The surface this nanobody covers is an exposed strand and its neighbouring loops, on a target annotated as a putative Se/S carrier protein-like domain-containing protein. Every structure and binding verdict here comes from prediction, and none from measurement.

Target: MTAGVKSSGTEHYDWLISFASVHQAIKAEKILVQAGIKVTAMPTPREIDISCGQCLLIAAGDEAAAFKLFAAGQVRWAKLYRRTLAQGPGGPVKIYERVSENTQL

Starting nanobody: DVQLVESGGGLVQPGGSLRLSCVASGFTFSDTTIGWVRQAPGKGLEWVSEINTGGTTRYADSVKGRFAISRDNAKNTLYLQMNRLKPEDTAVYYCARGEEGGRTFFYAGQGTQVTVSS

Here is the predicted structure of the unmutated complex.
Amino acid sequence: MTAGVKSSGTEHYDWLISFASVHQAIKAEKILVQAGIKVTAMPTPREIDISCGQCLLIAAGDEAAAFKLFAAGQVRWAKLYRRTLAQGPGGPVKIYERVSENTQL
Amino acid sequence: DVQLVESGGGLVQPGGSLRLSCVASGFTFSDTTIGWVRQAPGKGLEWVSEINTGGTTRYADSVKGRFAISRDNAKNTLYLQMNRLKPEDTAVYYCARGEEGGRTFFYAGQGTQVTVSS
Repeated sequence: MTAGVKSSGTEHYDWLISFASVHQAIKAEKILVQAGIKVTAMPTPREIDISCGQCLLIAAGDEAAAFKLFAAGQVRWAKLYRRTLAQGPGGPVKIYERVSENTQL
Repeated sequence: DVQLVESGGGLVQPGGSLRLSCVASGFTFSDTTIGWVRQAPGKGLEWVSEINTGGTTRYADSVKGRFAISRDNAKNTLYLQMNRLKPEDTAVYYCARGEEGGRTFFYAGQGTQVTVSS
């Protein structure tokens, strides 16, 4: 199972990106906004990691452009997660899969 | 550095049984709700089961009465006993960490393939 987008004919998902620090998340957000990529900042979910307090959400399909910009801007991103909405017994649940990790940190 | 390593999948005939295992590291296993999610070919992720820190279990309606989740905190290991398997249970099964009673789950493993076929 390589990193990348999972196939899904009916699956709804987006991407959550974590960073080496809050400073790096802020830098990343500015870069994405300046390039016209829709981005939402959110607190890092406790189930994922306690390393950085802020993550960024981007839509499915924007990841190639986002990571090209991060490379050019030397953004120190940490981990990439696919976030999928699924049905649980008490209502909707969000399921996170770590699909990639930045080995250059 | 959370690691979740699934095993125990395989090919089995309808009506058969399998036991899945998940070995966890990089977090305090005993303080964490943990469970199973699955993805059938061409379908989205489905939550299957969870067990909280107190040992309370919950199951998706599609598996109730057939699957049994358990944990061994001393071995940092989660289990799923799957009985009376059906072709509809064919999927990659992933071990997922979650918050107690929560609506957020995380998985990072490669999963283990379960194929139920004649």

Numbering is sequential along each chain, without an antibody scheme. Binder residues 103 to 107 pair, backbone to backbone, with target Lys94, Tyr96 and Arg98, while binder Trp47 rests on the target's Gly88–Pro89 loop. Below, swapped residues are always the binder's, and the residues they touch are the target's.

Round 1 puts valine in place of Phe29, which has no steady contact, and tyrosine in place of Arg103, which lies against Val93 and pairs with the Lys94 backbone. As long as both are included, the binder is predicted to underperform the starting design. No reliable pose emerges, so the cause stays open.

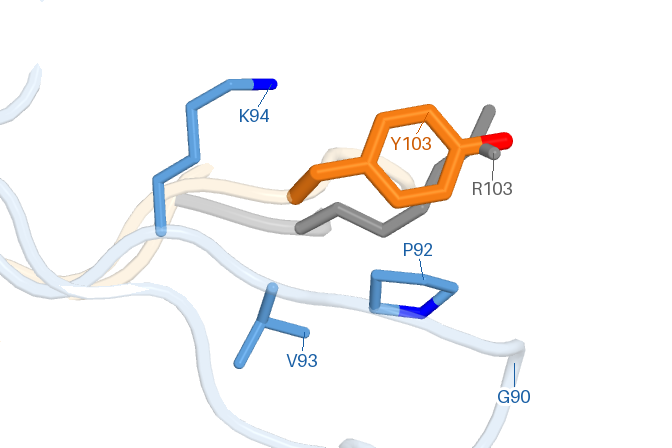
Tyrosine in place of Arg103 near target Val93 and Lys94, with the old side chain gray, the new orange and the target blue. These views use one predicted model apiece and draw its polar contacts as dashes; the discussion ignores those that don't recur across predictions.

Round 2 tries lysine in place of Arg58, which touches Pro89; isoleucine in place of Gly98, which grazes Glu47; and tryptophan in place of Tyr107, which spans Ile95 to Glu97 and hydrogen-bonds to that glutamate. If these are introduced, the predicted verdict is severe impairment. The pose is uncertain, but added bulk at 98 or 107 may crowd the interface.

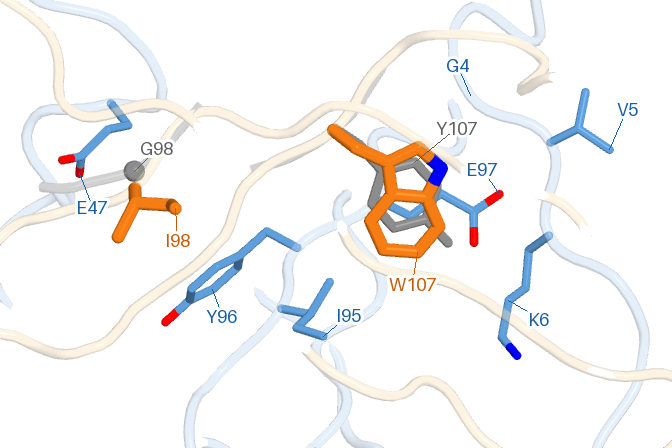
Tryptophan in place of Tyr107 and isoleucine in place of Gly98, with target Glu47, Ile95 and Glu97.

Round 3 sets asparagine in place of Arg103, beside Val93, and histidine in place of Phe106, which nestles among Glu47, Ile48, Tyr81 and Tyr96. Following these swaps, the modelled complex shows impaired binding and no dependable pose. A more polar ring may suit that largely hydrophobic hollow poorly. The starting design remains the running best.

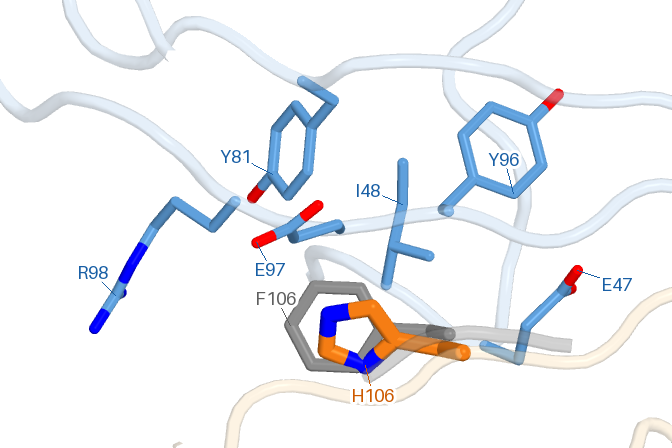
Histidine in place of Phe106, with target Ile48, Tyr81 and Tyr96.

Round 4 brings lysine in place of Glu99, salt-bridged to Arg46 but close to Glu47; histidine in place of Glu100, which lacks a steady partner; and arginine in place of Tyr107, over Ile95 to Glu97. When these are introduced, predicted binding is improved, and all three carry forward. Arg107 still lies on Ile95 and now forms a salt bridge with Glu97. That seems the likeliest benefit, since Lys99 nears the like-charged Arg46 and His100 finds no partner, but no swap is isolated.

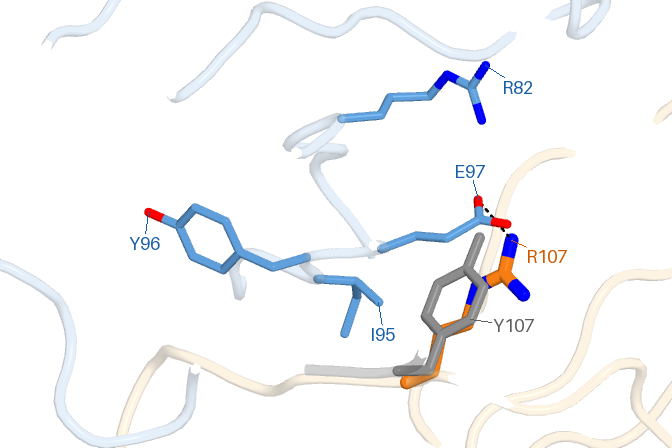
Arginine in place of Tyr107, with target Ile95 and Glu97.

Round 5 tests tyrosine in place of Arg58, on Pro89; proline in place of Phe106, in the hollow; and tyrosine in place of Arg107, paired with Glu97. The computed reading is probably a large loss in affinity, with no trustworthy pose. Proline may distort the paired strand, and both the ring at 106 and the charge at 107 are gone.

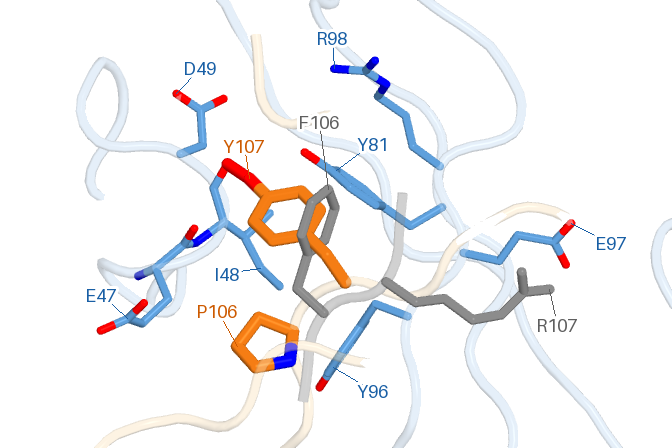
Tyrosine in place of Arg107 and proline in place of Phe106, with target Tyr81, Tyr96 and Glu97.

Round 6 puts glutamate in place of Lys99, near Arg46, and tyrosine in place of Phe105, which touches Val93 and pairs with Lys94 and Tyr96. Together they raise predicted affinity and are kept. Tyr105 repeats the old contacts, Glu99 sits against the like-charged Glu47, and binder Leu45 gains a backbone bond to target Gln87. The local contacts do not clearly explain the gain.

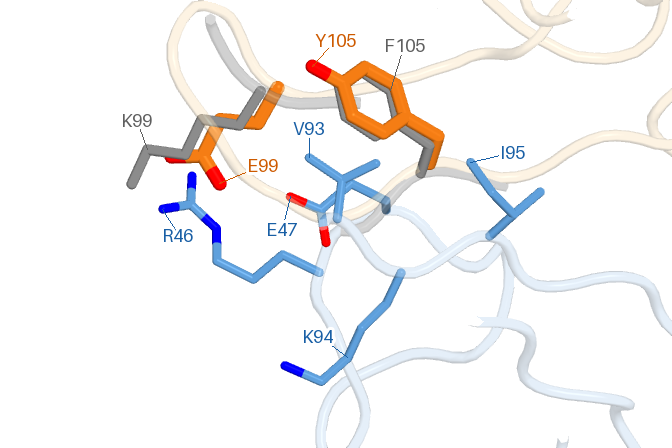
Tyrosine in place of Phe105 and glutamate in place of Lys99, with target Arg46, Glu47 and Val93.

Round 7 tries glutamine in place of Arg58, now only brushing Pro89, and tyrosine in place of Arg107, the partner of Glu97. With both included, the binder is expected to fall far below the running best. Gln58 still brushes Pro89, while Tyr107 offers Glu97 a neutral hydrogen bond, which points to the lost salt bridge. Binder Leu45 also loses its backbone bond.

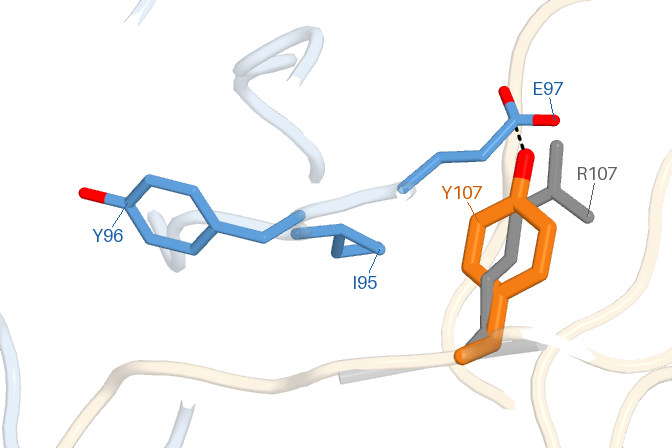
Tyrosine in place of Arg107, with target Ile95, Tyr96 and Glu97.

Round 8 sets lysine in place of both Phe106, against Tyr81 and Tyr96, and Arg107, on Ile95 and Glu97. The computed verdict for binding is impairment. Lys107 preserves the salt bridge, whereas Lys106 leaves both tyrosines for Ile48, so lost aromatic packing is the likelier cause.

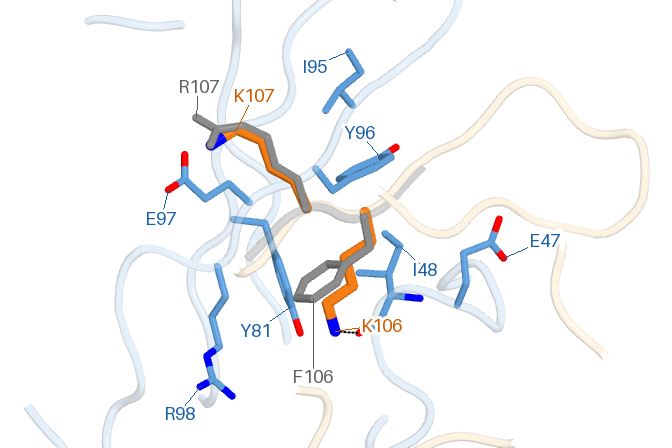
Lysine in place of Phe106 and Arg107, with target Ile48, Tyr81 and Glu97.

Round 9 brings alanine in place of Arg103, which hydrogen-bonds to the Gly91 and Pro92 backbone, and tyrosine in place of Arg107, bridged to Glu97. Following these swaps, the modelled complex shows greatly impaired binding. Ala103 keeps its strand pairing but loses the loop bonds. Losing the charge at 107 again accompanies a steep fall, suggesting that it matters.

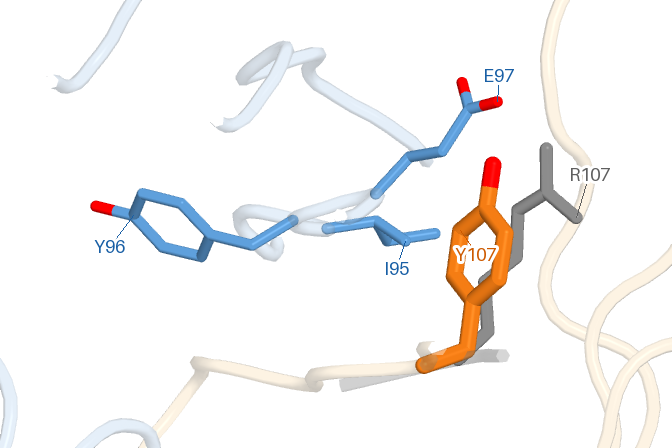
Tyrosine in place of Arg107, beside target Ile95 and Glu97.

Round 10 tests lysine in place of Glu99, against Glu47, and aspartate in place of Thr104, against Glu47 and Tyr96. When these enter the running best, predicted binding is improved, and both stay. Asp104 hydrogen-bonds to Tyr96, while binder Lys99, Arg97 and Phe106 all meet target Glu47. The new bond, relief of repulsion at Glu47, or both may contribute.

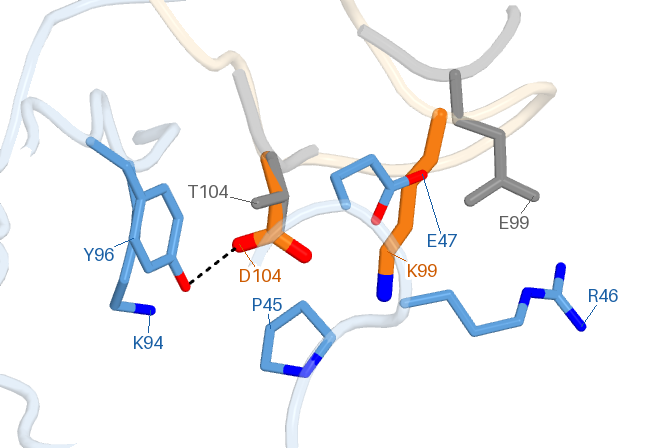
Aspartate in place of Thr104 and lysine in place of Glu99, with target Glu47 and Tyr96.

Round 11 puts tyrosine in place of both Arg103, bonded to the Pro89, Gly91 and Pro92 backbone, and Asp104, bonded to Tyr96. The prediction reads as a probable large loss in affinity. Those bonds vanish and the binder shifts, perhaps because two adjacent rings are hard to accommodate.

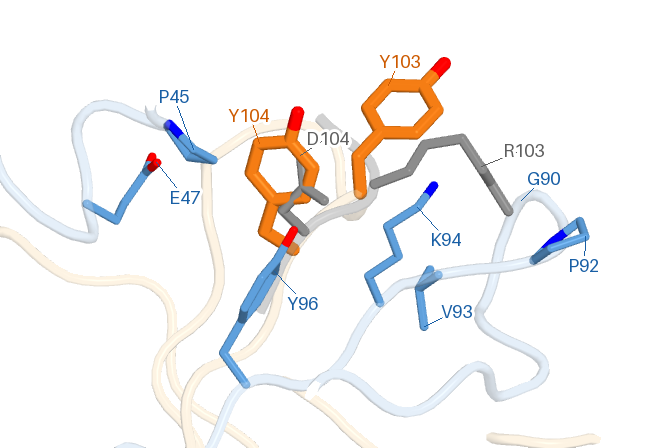
Tyrosine in place of Arg103 and Asp104, with target Pro92, Lys94 and Tyr96.

Round 12 tries glutamine in place of Arg103, bonded to that same loop, and valine in place of Tyr105, on Val93 and Ile95. These keep predicted affinity about unchanged and are not retained. Gln103 only skims the loop, and Val105 holds both backbone bonds and touches Ile95. Neither old side chain appears essential, though new contacts from binder Lys99 and His100 may compensate.

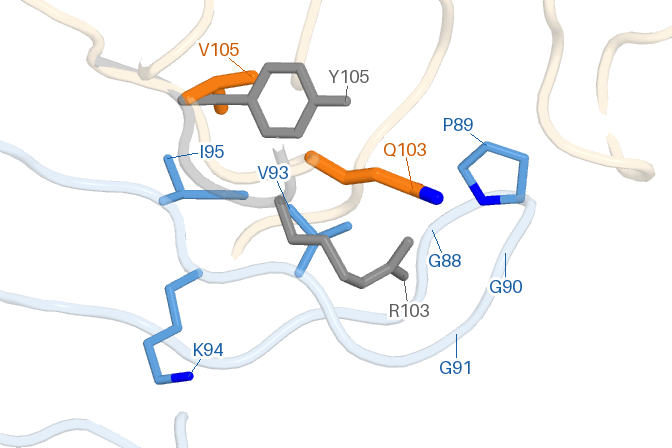
Valine in place of Tyr105 and glutamine in place of Arg103, with target Pro89, Val93 and Ile95.

Round 13 sets glutamine in place of Arg58, on Pro89, and phenylalanine in place of Tyr105, on Val93 and Ile95. As long as both are included, the binder is predicted to outbind the running best, which it replaces. Gln58 grazes Pro89, and Phe105 keeps Ile95 and the strand pairing. The gain may be indirect: binder Arg103 loosens, while binder Lys99 reaches target Pro45 and Tyr96, and binder His100 bonds to target Arg46.

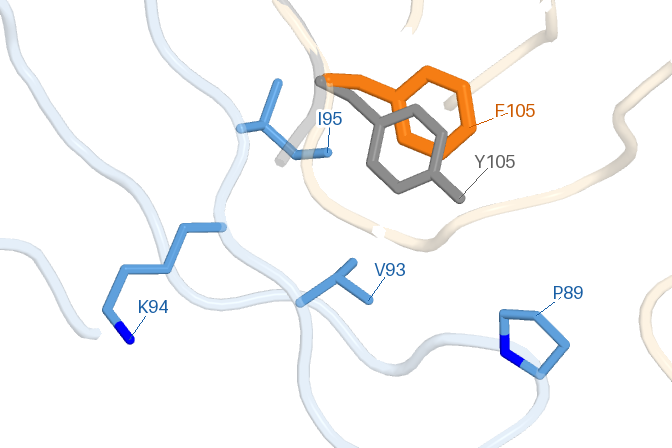
Phenylalanine in place of Tyr105, with target Val93 and Ile95.

Round 14 brings leucine in place of Arg103, now scarcely touching Pro89 and Val93, and aspartate in place of Phe106, in the hollow. If both are introduced, the predicted verdict is severe impairment. No reliable pose results, but burying a carboxylate beside target Glu47 would plausibly be costly.

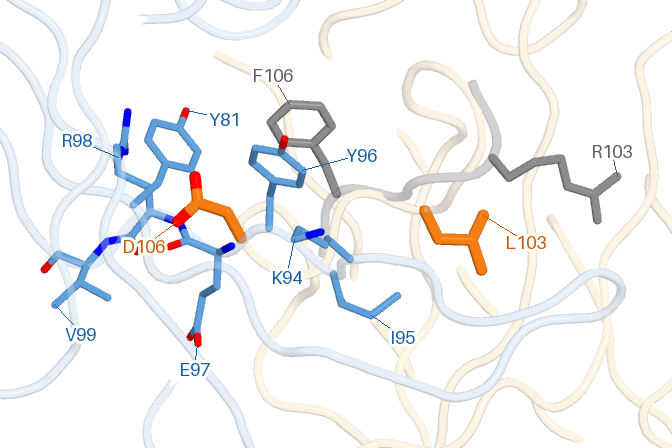
Aspartate in place of Phe106 and leucine in place of Arg103, overlaid on the earlier pose near target Tyr81 and Tyr96.

Round 15 tests arginine in place of Asp104, which touches Tyr96 and bonds to the Lys94 backbone, and valine in place of Arg107, on Ile95 and Glu97. Following these swaps, the modelled complex shows much weaker binding and a shifted pose. Arg104 keeps only Tyr96, and Val107 loses Ile95 and the salt bridge. Either swap could be responsible.

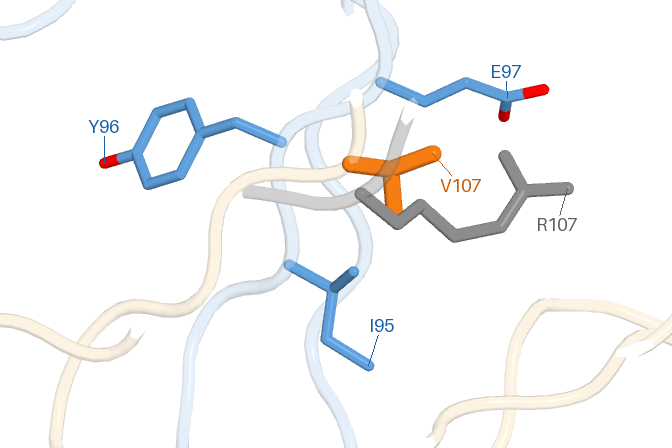
Valine in place of Arg107, with target Ile95 and Glu97.

Round 16 puts glutamate in place of Asp104, against Lys94 and Tyr96, and isoleucine in place of Phe106, in the hollow. When these are introduced, predicted binding is greatly weakened. The longer Glu104 approaches the like-charged Glu47, and Ile106 only grazes Glu47 and Tyr96. Repulsion and an underfilled hollow may both count.

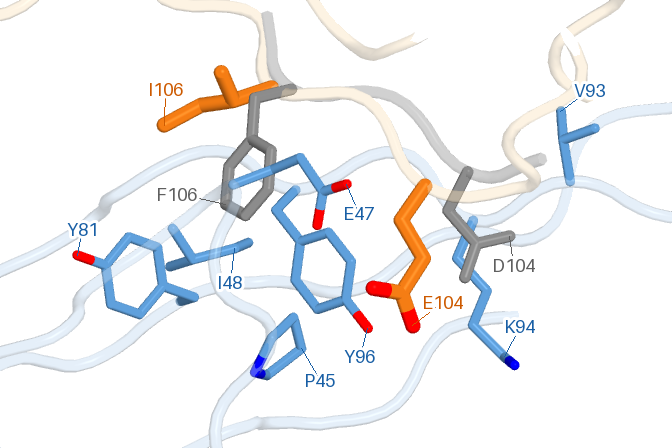
Glutamate in place of Asp104 and isoleucine in place of Phe106, with target Glu47, Tyr81 and Tyr96.

The best design is that of round 13, predicted to bind far better than the start, with a confidently modelled interface. Its new residues are Gln58, Lys99, His100, Asp104 and Arg107.

Final nanobody: DVQLVESGGGLVQPGGSLRLSCVASGFTFSDTTIGWVRQAPGKGLEWVSEINTGGTTQYADSVKGRFAISRDNAKNTLYLQMNRLKPEDTAVYYCARGKHGGRDFFRAGQGTQVTVSS

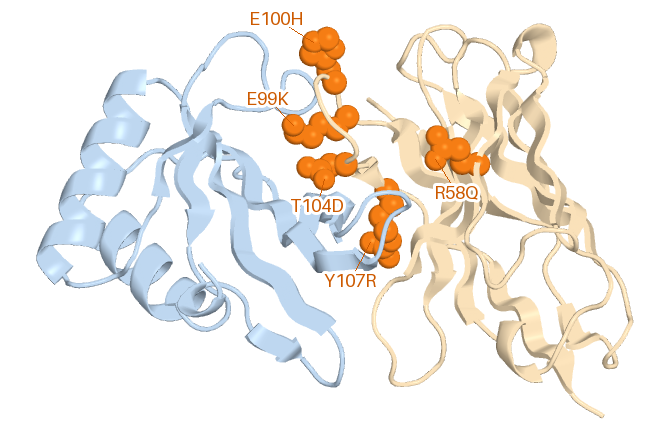
The final complex, with the target pale blue, the binder pale orange and changed side chains as orange spheres.

The predictions favor a binder that pairs its backbone with target Lys94 and Tyr96 and anchors two side chains beside them. One is phenylalanine at 106, filling the target's hollow of Glu47, Ile48, Tyr81 and Tyr96. The other is a long cation at 107, here arginine, lying across target Ile95 to reach Glu97. A short aspartate appears to suit binder position 104, with Lys99 and His100 covering the target's Pro45–Glu47 loop, while binder positions 58, 103 and 105 seem more permissive. Because swaps always come in groups, these preferences remain inferences. The predictions argue against bulkier residues at 104, polar or non-aromatic residues at 106, and neutral residues at 107.